Biochemist: How does this 68-residue minibinder sit on its target, a PknH-like extracellular domain-containing protein from Phenylobacterium sp.?

Target: MAISGLAAPTQAATLQDENLLLPIPPGFKVGSQGSQGPGTTIMEFVPASESVDAWSQMVTQQIFHGRKDDPPDGLPTLMSSNWKTACPGGAAQRLGAEVENGYPAVVWAFICPRNPQTGKPENMWIKVISGSDSLYSVQFAIRSEFTADAARSALAYLRRVTVCDTRRADRACPKGM

Starting design: MIVIPVIKDGKPYLAINSNYPKKTLEEEERDFKYWKPPPRTPGNKLVMQLLAPILEKMKKEDRRRKKR

Predicted structure:
């Protein structure tokens, strides 16, 4: 049995090295967290009154540890090549790319009018950030219709997602608490 | 996994640390061979259906780079 991946706080639980900076969505809670395989961790956030088994909105963050300087389009490209099989009538679209705090990042939209397993829409926007130590993924997903307002809300949230590194002034982190 | 609350631009964030214990190639292959995914529940996101083949492809790429 592997020992838990959570380390005791080192030297007063301050920020160290490279970190994903994830905004806390108002009214959400952590619904689940853990491992998705060797070197891959995940956290899922849902509205406080819901659960990972029954949700209307979900924020998911994943860290693919050790994937240094991995091109950020790789993950969504692989997702897009199988998206229509998972969701007939669905679509995937690259929305753009930029460098944020010194890190290359991309944003894609994935549209599913009807998830066959739930009978409901399932639309999501994903930001992928190429880090020096790891690859970072953050998704905002909804089980309601794709609308311009929903897209605007998801993109506004994802715009605030960044990565920082305490070892580099040109990739500065906020001061920790 | 180390998660630290921080304030940025007057708003709350979680800082989720990238550090992960280094493993030898043998240890990674052993962990992968016996690793099992968490149980999937009804209502899991559509993207989770795609993750197993993606993770396998990423792992194969890692092995090729390490065996060089």
């Amino acid at each position: 049995m592997a020992i838990s991946g959570l380390a005791a706080p080192t030297q007063a639980a301050t920020l160290q090295d490279e970190n994903l900076l994830l905004p806390i969505p108002p009214g959400f809670k952590v619904g689940s967290q853990g491992s998705q395989g060797p070197g891959t961790t995940i956290m899922e956030f849902v509205p406080a009154s819901e659960s990972v088994d029954a949700w209307s909105q979900m924020v998911t963050q994943q860290i693919f540890h050790g994937r240094k300087d991995d091109p950020p389009d790789g993950l969504p490209t692989l997702m897009s090549s199988n998206w229509k099989t998972a969701c007939p009538g669905g679509a995937a679209q690259r929305l753009g790319a930029e460098v944020e705090n010194g890190y290359p990042a991309v944003v894609w939209a994935f549209i599913c009018p009807r998830n066959p397993q739930t009978g409901k829409p399932e639309n999501m926007w994903i930001k992928v950030i190429s880090g020096s130590d790891s690859l970072y993924s953050v998704q905002f997903a909804i089980r309601s219709e794709f609308t311009a307002d929903a897209a605007r809300s998801a993109l506004a949230y994802l715009r605030r997602v960044t990565v920082c590194d305490t070892r580099r002034a040109d990739r500065a982190c906020p001061k920790g608490m | 996994m180390i998660v630290i609350p921080v304030i940025k631009d007057g708003k709350p964030y979680l800082a989720i640390n990238s550090n992960y214990p280094k493993k030898t190639l043998e240890e990674e292959e052993r962990d992968f061979k016996y690793w099992k995914p968490p149980p999937r529940t009804p209502g899991n996101k559509l993207v989770m259906q795609l993750l197993a083949p993606i993770l396998e492809k990423m792992k194969k790429e890692d092995r090729r780079r390490k065996k060089r």

Structural biologist: Its second strand pairs with the backbone of target Leu20, Leu22 and Ile24, while its second helix lies against target Leu75, Leu78, Met79 and Trp83. Every structure and binding effect here is computed, not measured.

Biochemist: How would predicted binding shift with the substitutions Y13E+L55T?

Structural biologist: Binder Tyr13 touches target Leu21 through Pro23 and hydrogen-bonds to Arg160; binder Leu55 meets target Gln36 and Thr40. Predicted binding weakens sharply. No reliable pose emerges, possibly because aromatic packing is lost.

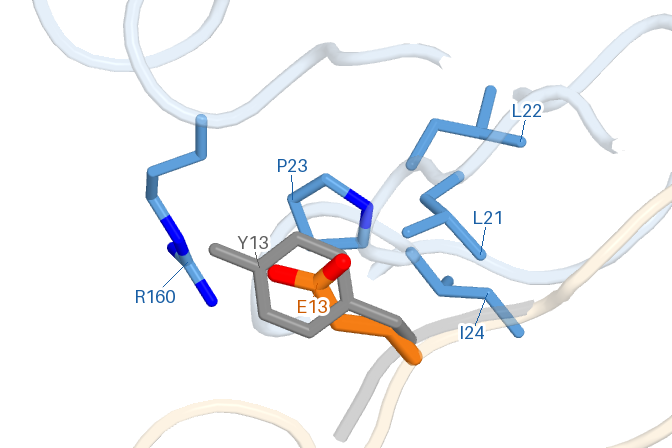
Y13E near target Leu21, Pro23 and Arg160, with the old side chain gray, the new orange and target residues blue. Here and below, any dashes link polar atoms that lie close in one sampled model; the text follows the consensus of the predictions, so the two can differ.

Biochemist: Is A15E+R65N expected to strengthen, weaken or preserve binding?

Structural biologist: Binder Ala15 grazes target Leu15 and Asn19 through Leu21; binder Arg65 sits near target Arg67. Binding weakens greatly, by this estimate. The pose is uncertain, but glutamate may suit those leucines poorly.

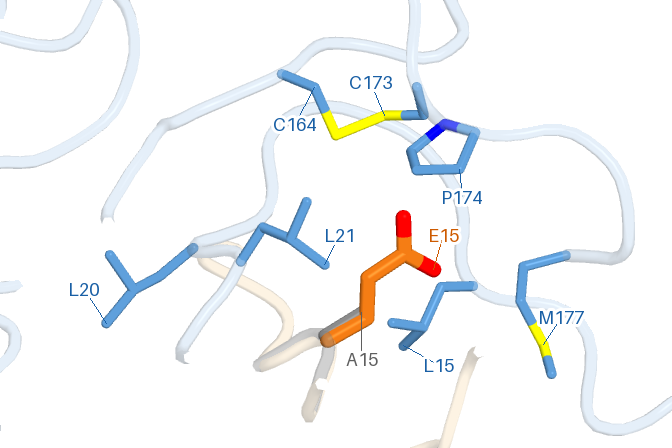
A15E near target Leu15, Leu20 and Leu21.

Biochemist: Which is predicted to bind more tightly, N19S+L50Y or the start?

Structural biologist: Binder Asn19 hydrogen-bonds to target Asp17; binder Leu50 contacts target Met79, Asn82 and Trp83. The candidate is predicted to bind far better and becomes the incumbent. The pose shifts: binder Ser19's backbone bonds to target His65, and binder Tyr50 reaches target Phe64, Leu75, Leu78 and Leu135. That hydrophobic patch may help, though either substitution could be responsible.

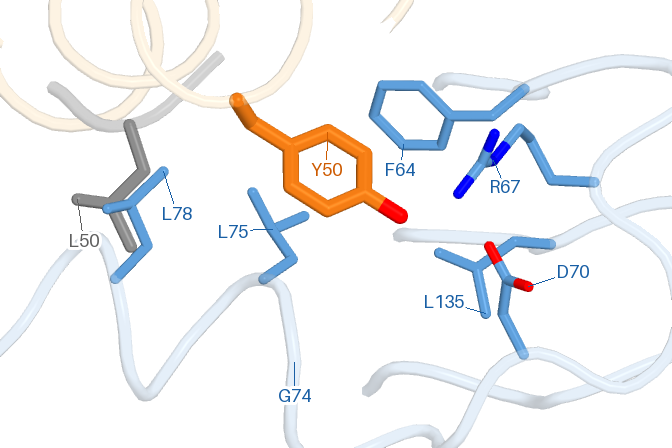
L50Y near target Phe64, Leu75 and Leu78, with the old binder overlaid on the new pose.

Biochemist: How does Y13H+L14I+Q49L affect the bound state?

Structural biologist: Binder Tyr13 sits as before, binder Leu14 touches target Ile24 and Phe45, and binder Gln49 hydrogen-bonds to target Asn82. The modelled complex is strongly destabilised. Binder Ile14 keeps the strand pairing, but hydrogen bonds to target Arg160 and Asn82 disappear, plausibly contributing.

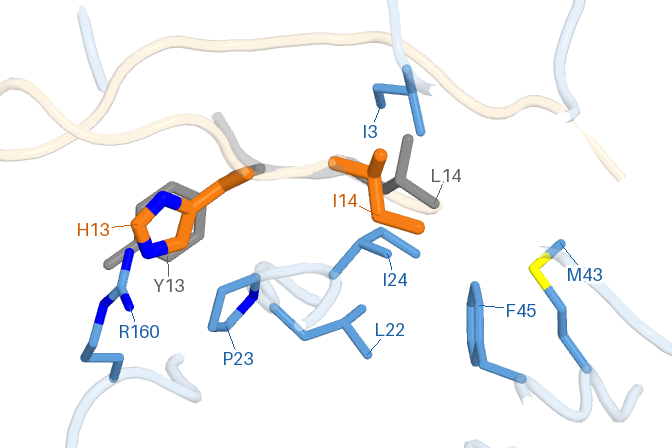
Y13H+L14I near target Leu22, Phe45 and Arg160.

Biochemist: How does L14K+L51E compare in computed affinity?

Structural biologist: Binder Leu14 rests on target Ile24 and Phe45, binder Leu51 on target Pro38, Thr40 and Phe64. Predicted affinity falls far short. Binder Glu51 gains a hydrogen bond to target Thr40, but both new charges lie against phenylalanines, where shedding water is probably costly.

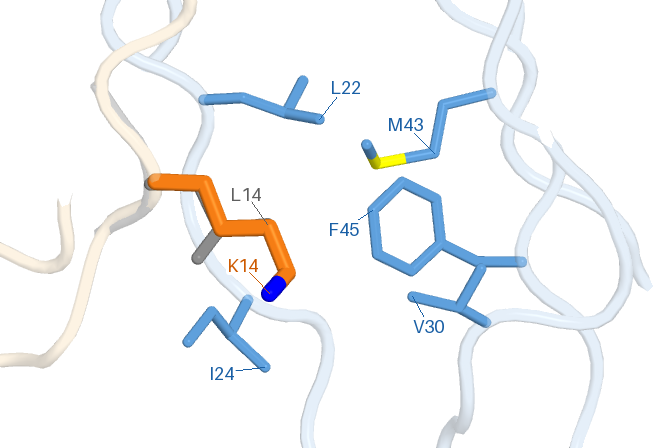
L14K near target Ile24, Met43 and Phe45.

Biochemist: What would P12V+L46V do to modelled binding?

Structural biologist: Binder Pro12 pairs with target Ile24; binder Leu46 now covers target Met79, Asn82 and Trp83. Binding is expected to weaken. The valines lose that backbone bond and the tryptophan contact, and either loss could matter.

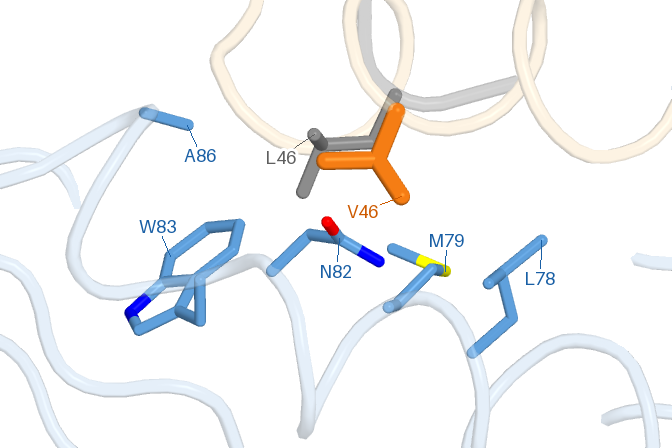
L46V near target Leu78, Met79 and Trp83.

Biochemist: What is your estimate for F32L+P37K?

Structural biologist: Binder Phe32 touches target Pro38; binder Pro37 meets target Ser32, Gln33 and Ile42. Binding weakens, by this estimate. Binder Leu32 only skims the surface and Lys37 finds no lasting partner, suggesting that lost packing hurts.

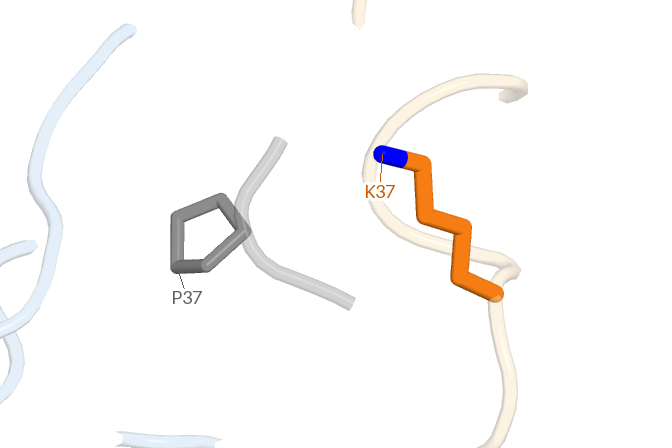
P37K, with the old binder overlaid on the new pose and no target residue close enough to draw.

Biochemist: Which is expected to hold tighter, I4N+E28Y or the incumbent?

Structural biologist: Binder Ile4 contacts target Thr14 and Leu15; binder Glu28 touches target Pro38 and hydrogen-bonds to target Gly39's backbone. The incumbent leads by a wide predicted margin. Binder Asn4 retains only target Leu15, and binder Tyr28 packs without the hydrogen bond, so both sites may suffer.

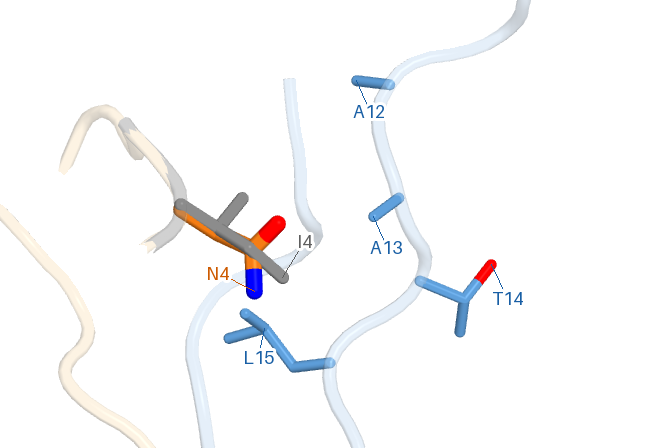
I4N near target Thr14 and Leu15.

Biochemist: How would you characterise the impact of P12S+I54W?

Structural biologist: Binder Pro12 lies against target Ile24, binder Ile54 against target Pro38 and Arg67. The computed bound state is greatly destabilised. Binder Ser12 keeps the backbone bond but loses the packing, while binder Trp54 adds target Gly39. Both candidates replacing binder Pro12 fare badly, suggesting that its ring matters.

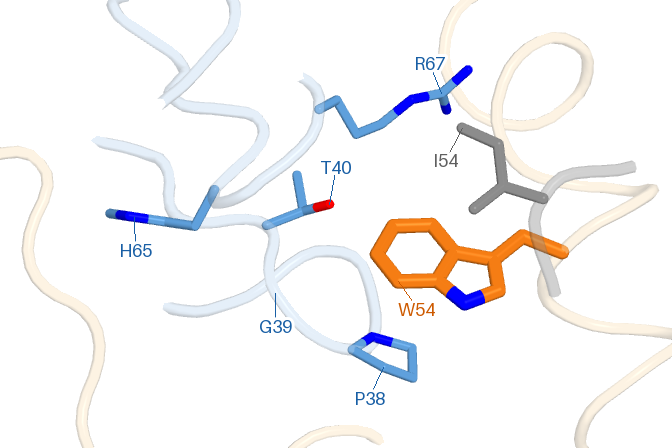
I54W near target Pro38, Gly39 and Arg67.

Biochemist: How does K23R+P42I measure up?

Structural biologist: Binder Lys23 brushes target Ser35; binder Pro42 touches target Trp83 and Glu122. The candidate outperforms the incumbent in predicted affinity and replaces it. Binder Arg23 stays peripheral, whereas Ile42 adds target Cys112 and Asn115 and bonds through its backbone to target Glu122. Replacing proline frees a backbone amide, which may contribute.

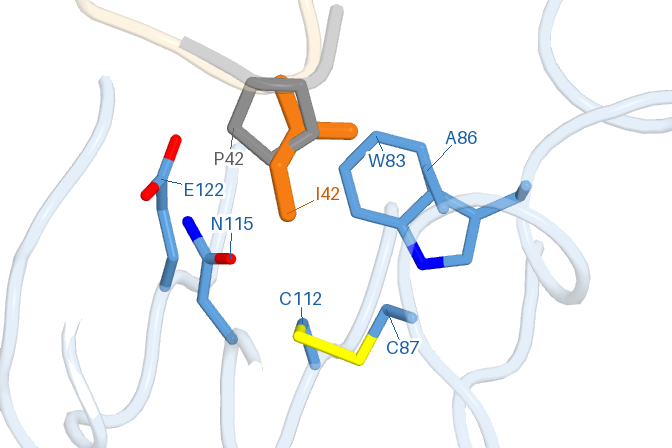
P42I near target Trp83, Cys112, Asn115 and Glu122.

Biochemist: How would computed binding shift with K36A+P38H+P53K?

Structural biologist: None of these binder residues holds a steady target contact. Predicted binding strengthens, and all three substitutions carry forward. The new residues make no steady contact either. Elsewhere, binder Ile16 gains target Met43, but the contacts offer no clear explanation.

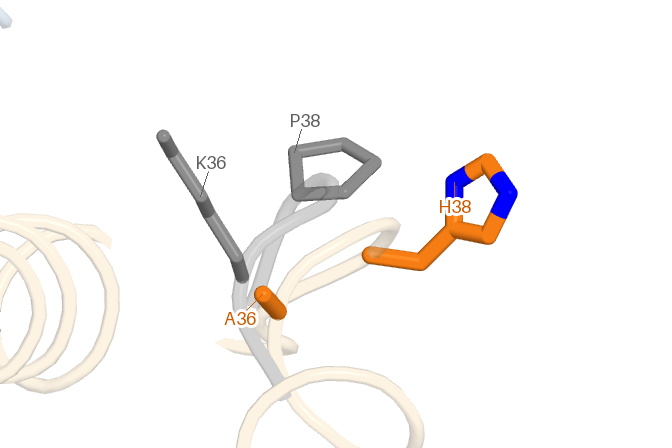
K36A+P38H, with no target residue close enough to draw.

Biochemist: Is N44K+Y50W expected to strengthen, weaken or preserve binding?

Structural biologist: Binder Asn44 hydrogen-bonds to target Gln36 and Gln62; binder Tyr50 now bonds to target Arg67 and touches Leu78. Binding is roughly preserved, by this estimate, so the incumbent stays. Binder Lys44 forms a salt bridge with target Glu44, and binder Trp50 covers target Phe64, Arg67, Leu75 and Leu78, perhaps offsetting the lost hydrogen bonds.

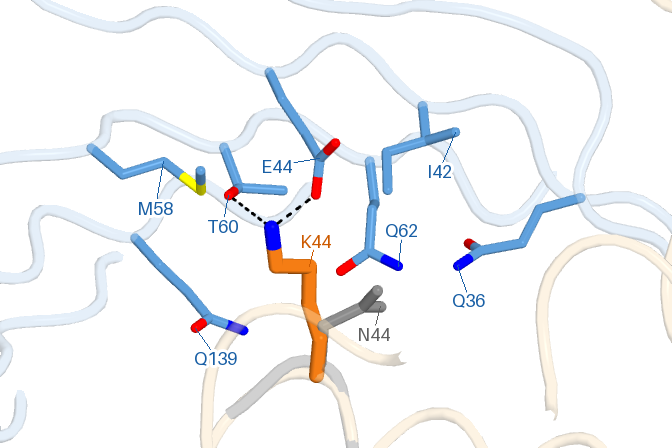
N44K near target Glu44, Thr60 and Gln62.

Biochemist: Which is predicted to bind more tightly, L14Q+I54T or the incumbent?

Structural biologist: Binder Leu14 contacts target Ile24 and Phe45; binder Ile54 touches target Pro38. The two designs look equivalent in the predictions, and the incumbent remains. Binder Thr54 keeps its contact, and Gln14 loses target Phe45 but preserves the strand pairing, which may matter more.

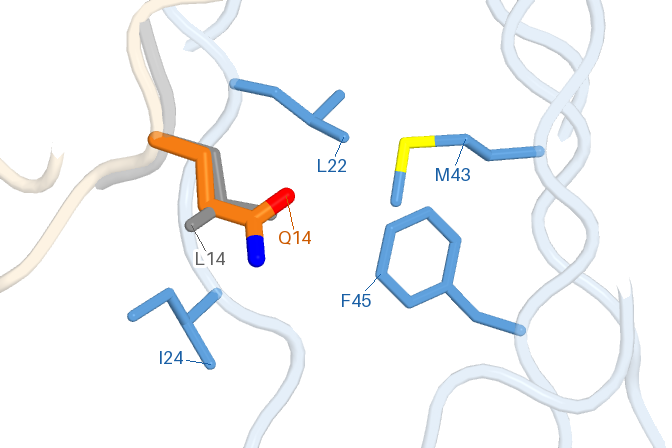
L14Q near target Leu22, Ile24 and Phe45.

Biochemist: What does G43N+Y50I do to the bound state?

Structural biologist: Binder Gly43 grazes target Met79, Trp83, Met124 and Gln139; binder Tyr50 engages target Arg67 and Leu78. Modelled stability is essentially unaltered, and neither substitution is kept. Binder Asn43 hydrogen-bonds to target Gln62 and Gln139, possibly compensating as binder Ile50 loses target Arg67.

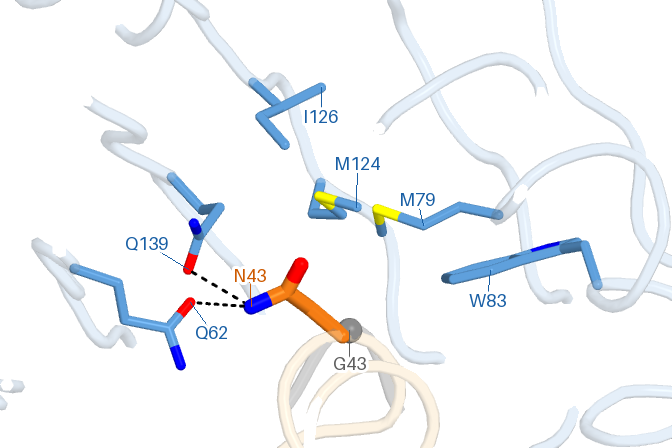
G43N near target Gln62, Met79 and Gln139.

Biochemist: How does L14I+F32N compare in modelled affinity?

Structural biologist: Binder Leu14 sits as before; binder Phe32 now only brushes target Gln36 and Gly37. Predicted affinity falls short. Binder Asn32 stays marginal and Ile14 stays paired, but binder Ile16 loses its packing against target Leu20. Isoleucine's branching may disturb the strand, though neither candidate carrying L14I isolates it.

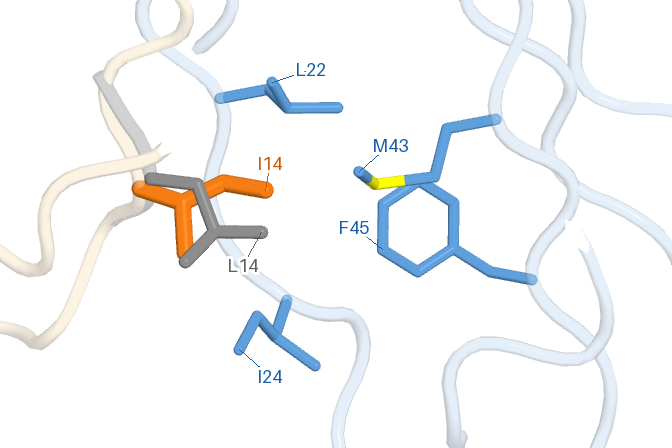
L14I near target Leu22, Ile24 and Phe45.

Biochemist: Which design is best overall?

Structural biologist: The one carrying N19S+K23R+K36A+P38H+P42I+L50Y+P53K. It is predicted to bind far better than the start, with a confidently modelled interface.

Final design: MIVIPVIKDGKPYLAINSSYPKRTLEEEERDFKYWAPHPRTIGNKLVMQYLAKILEKMKKEDRRRKKR

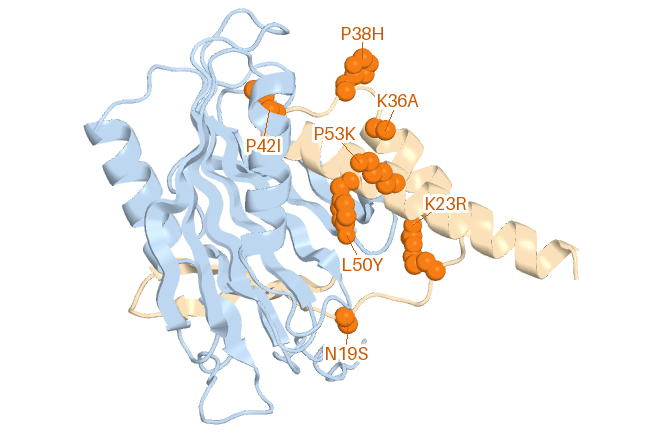
The final complex, with the target pale blue, the binder pale orange and substituted side chains as orange spheres.

Biochemist: What does this target want from a binder?

Structural biologist: The predictions favor a strand paired along target Glu18 to Ile24, with proline at binder position 12, tyrosine at 13, leucine or perhaps glutamine at 14, a small residue at 15 and isoleucine at 16. On the second helix, they favor hydrophobic binder Ile42 and Leu46 against target Trp83, and a sizeable residue at 50 against target Leu78. Binder Ile4's packing and Glu28's hydrogen bond also look worth keeping.

They disfavor charges at binder positions 14, 15 and 51, and replacing binder Pro12 or Tyr13. Because the substitutions come in groups, each single-position preference remains an inference.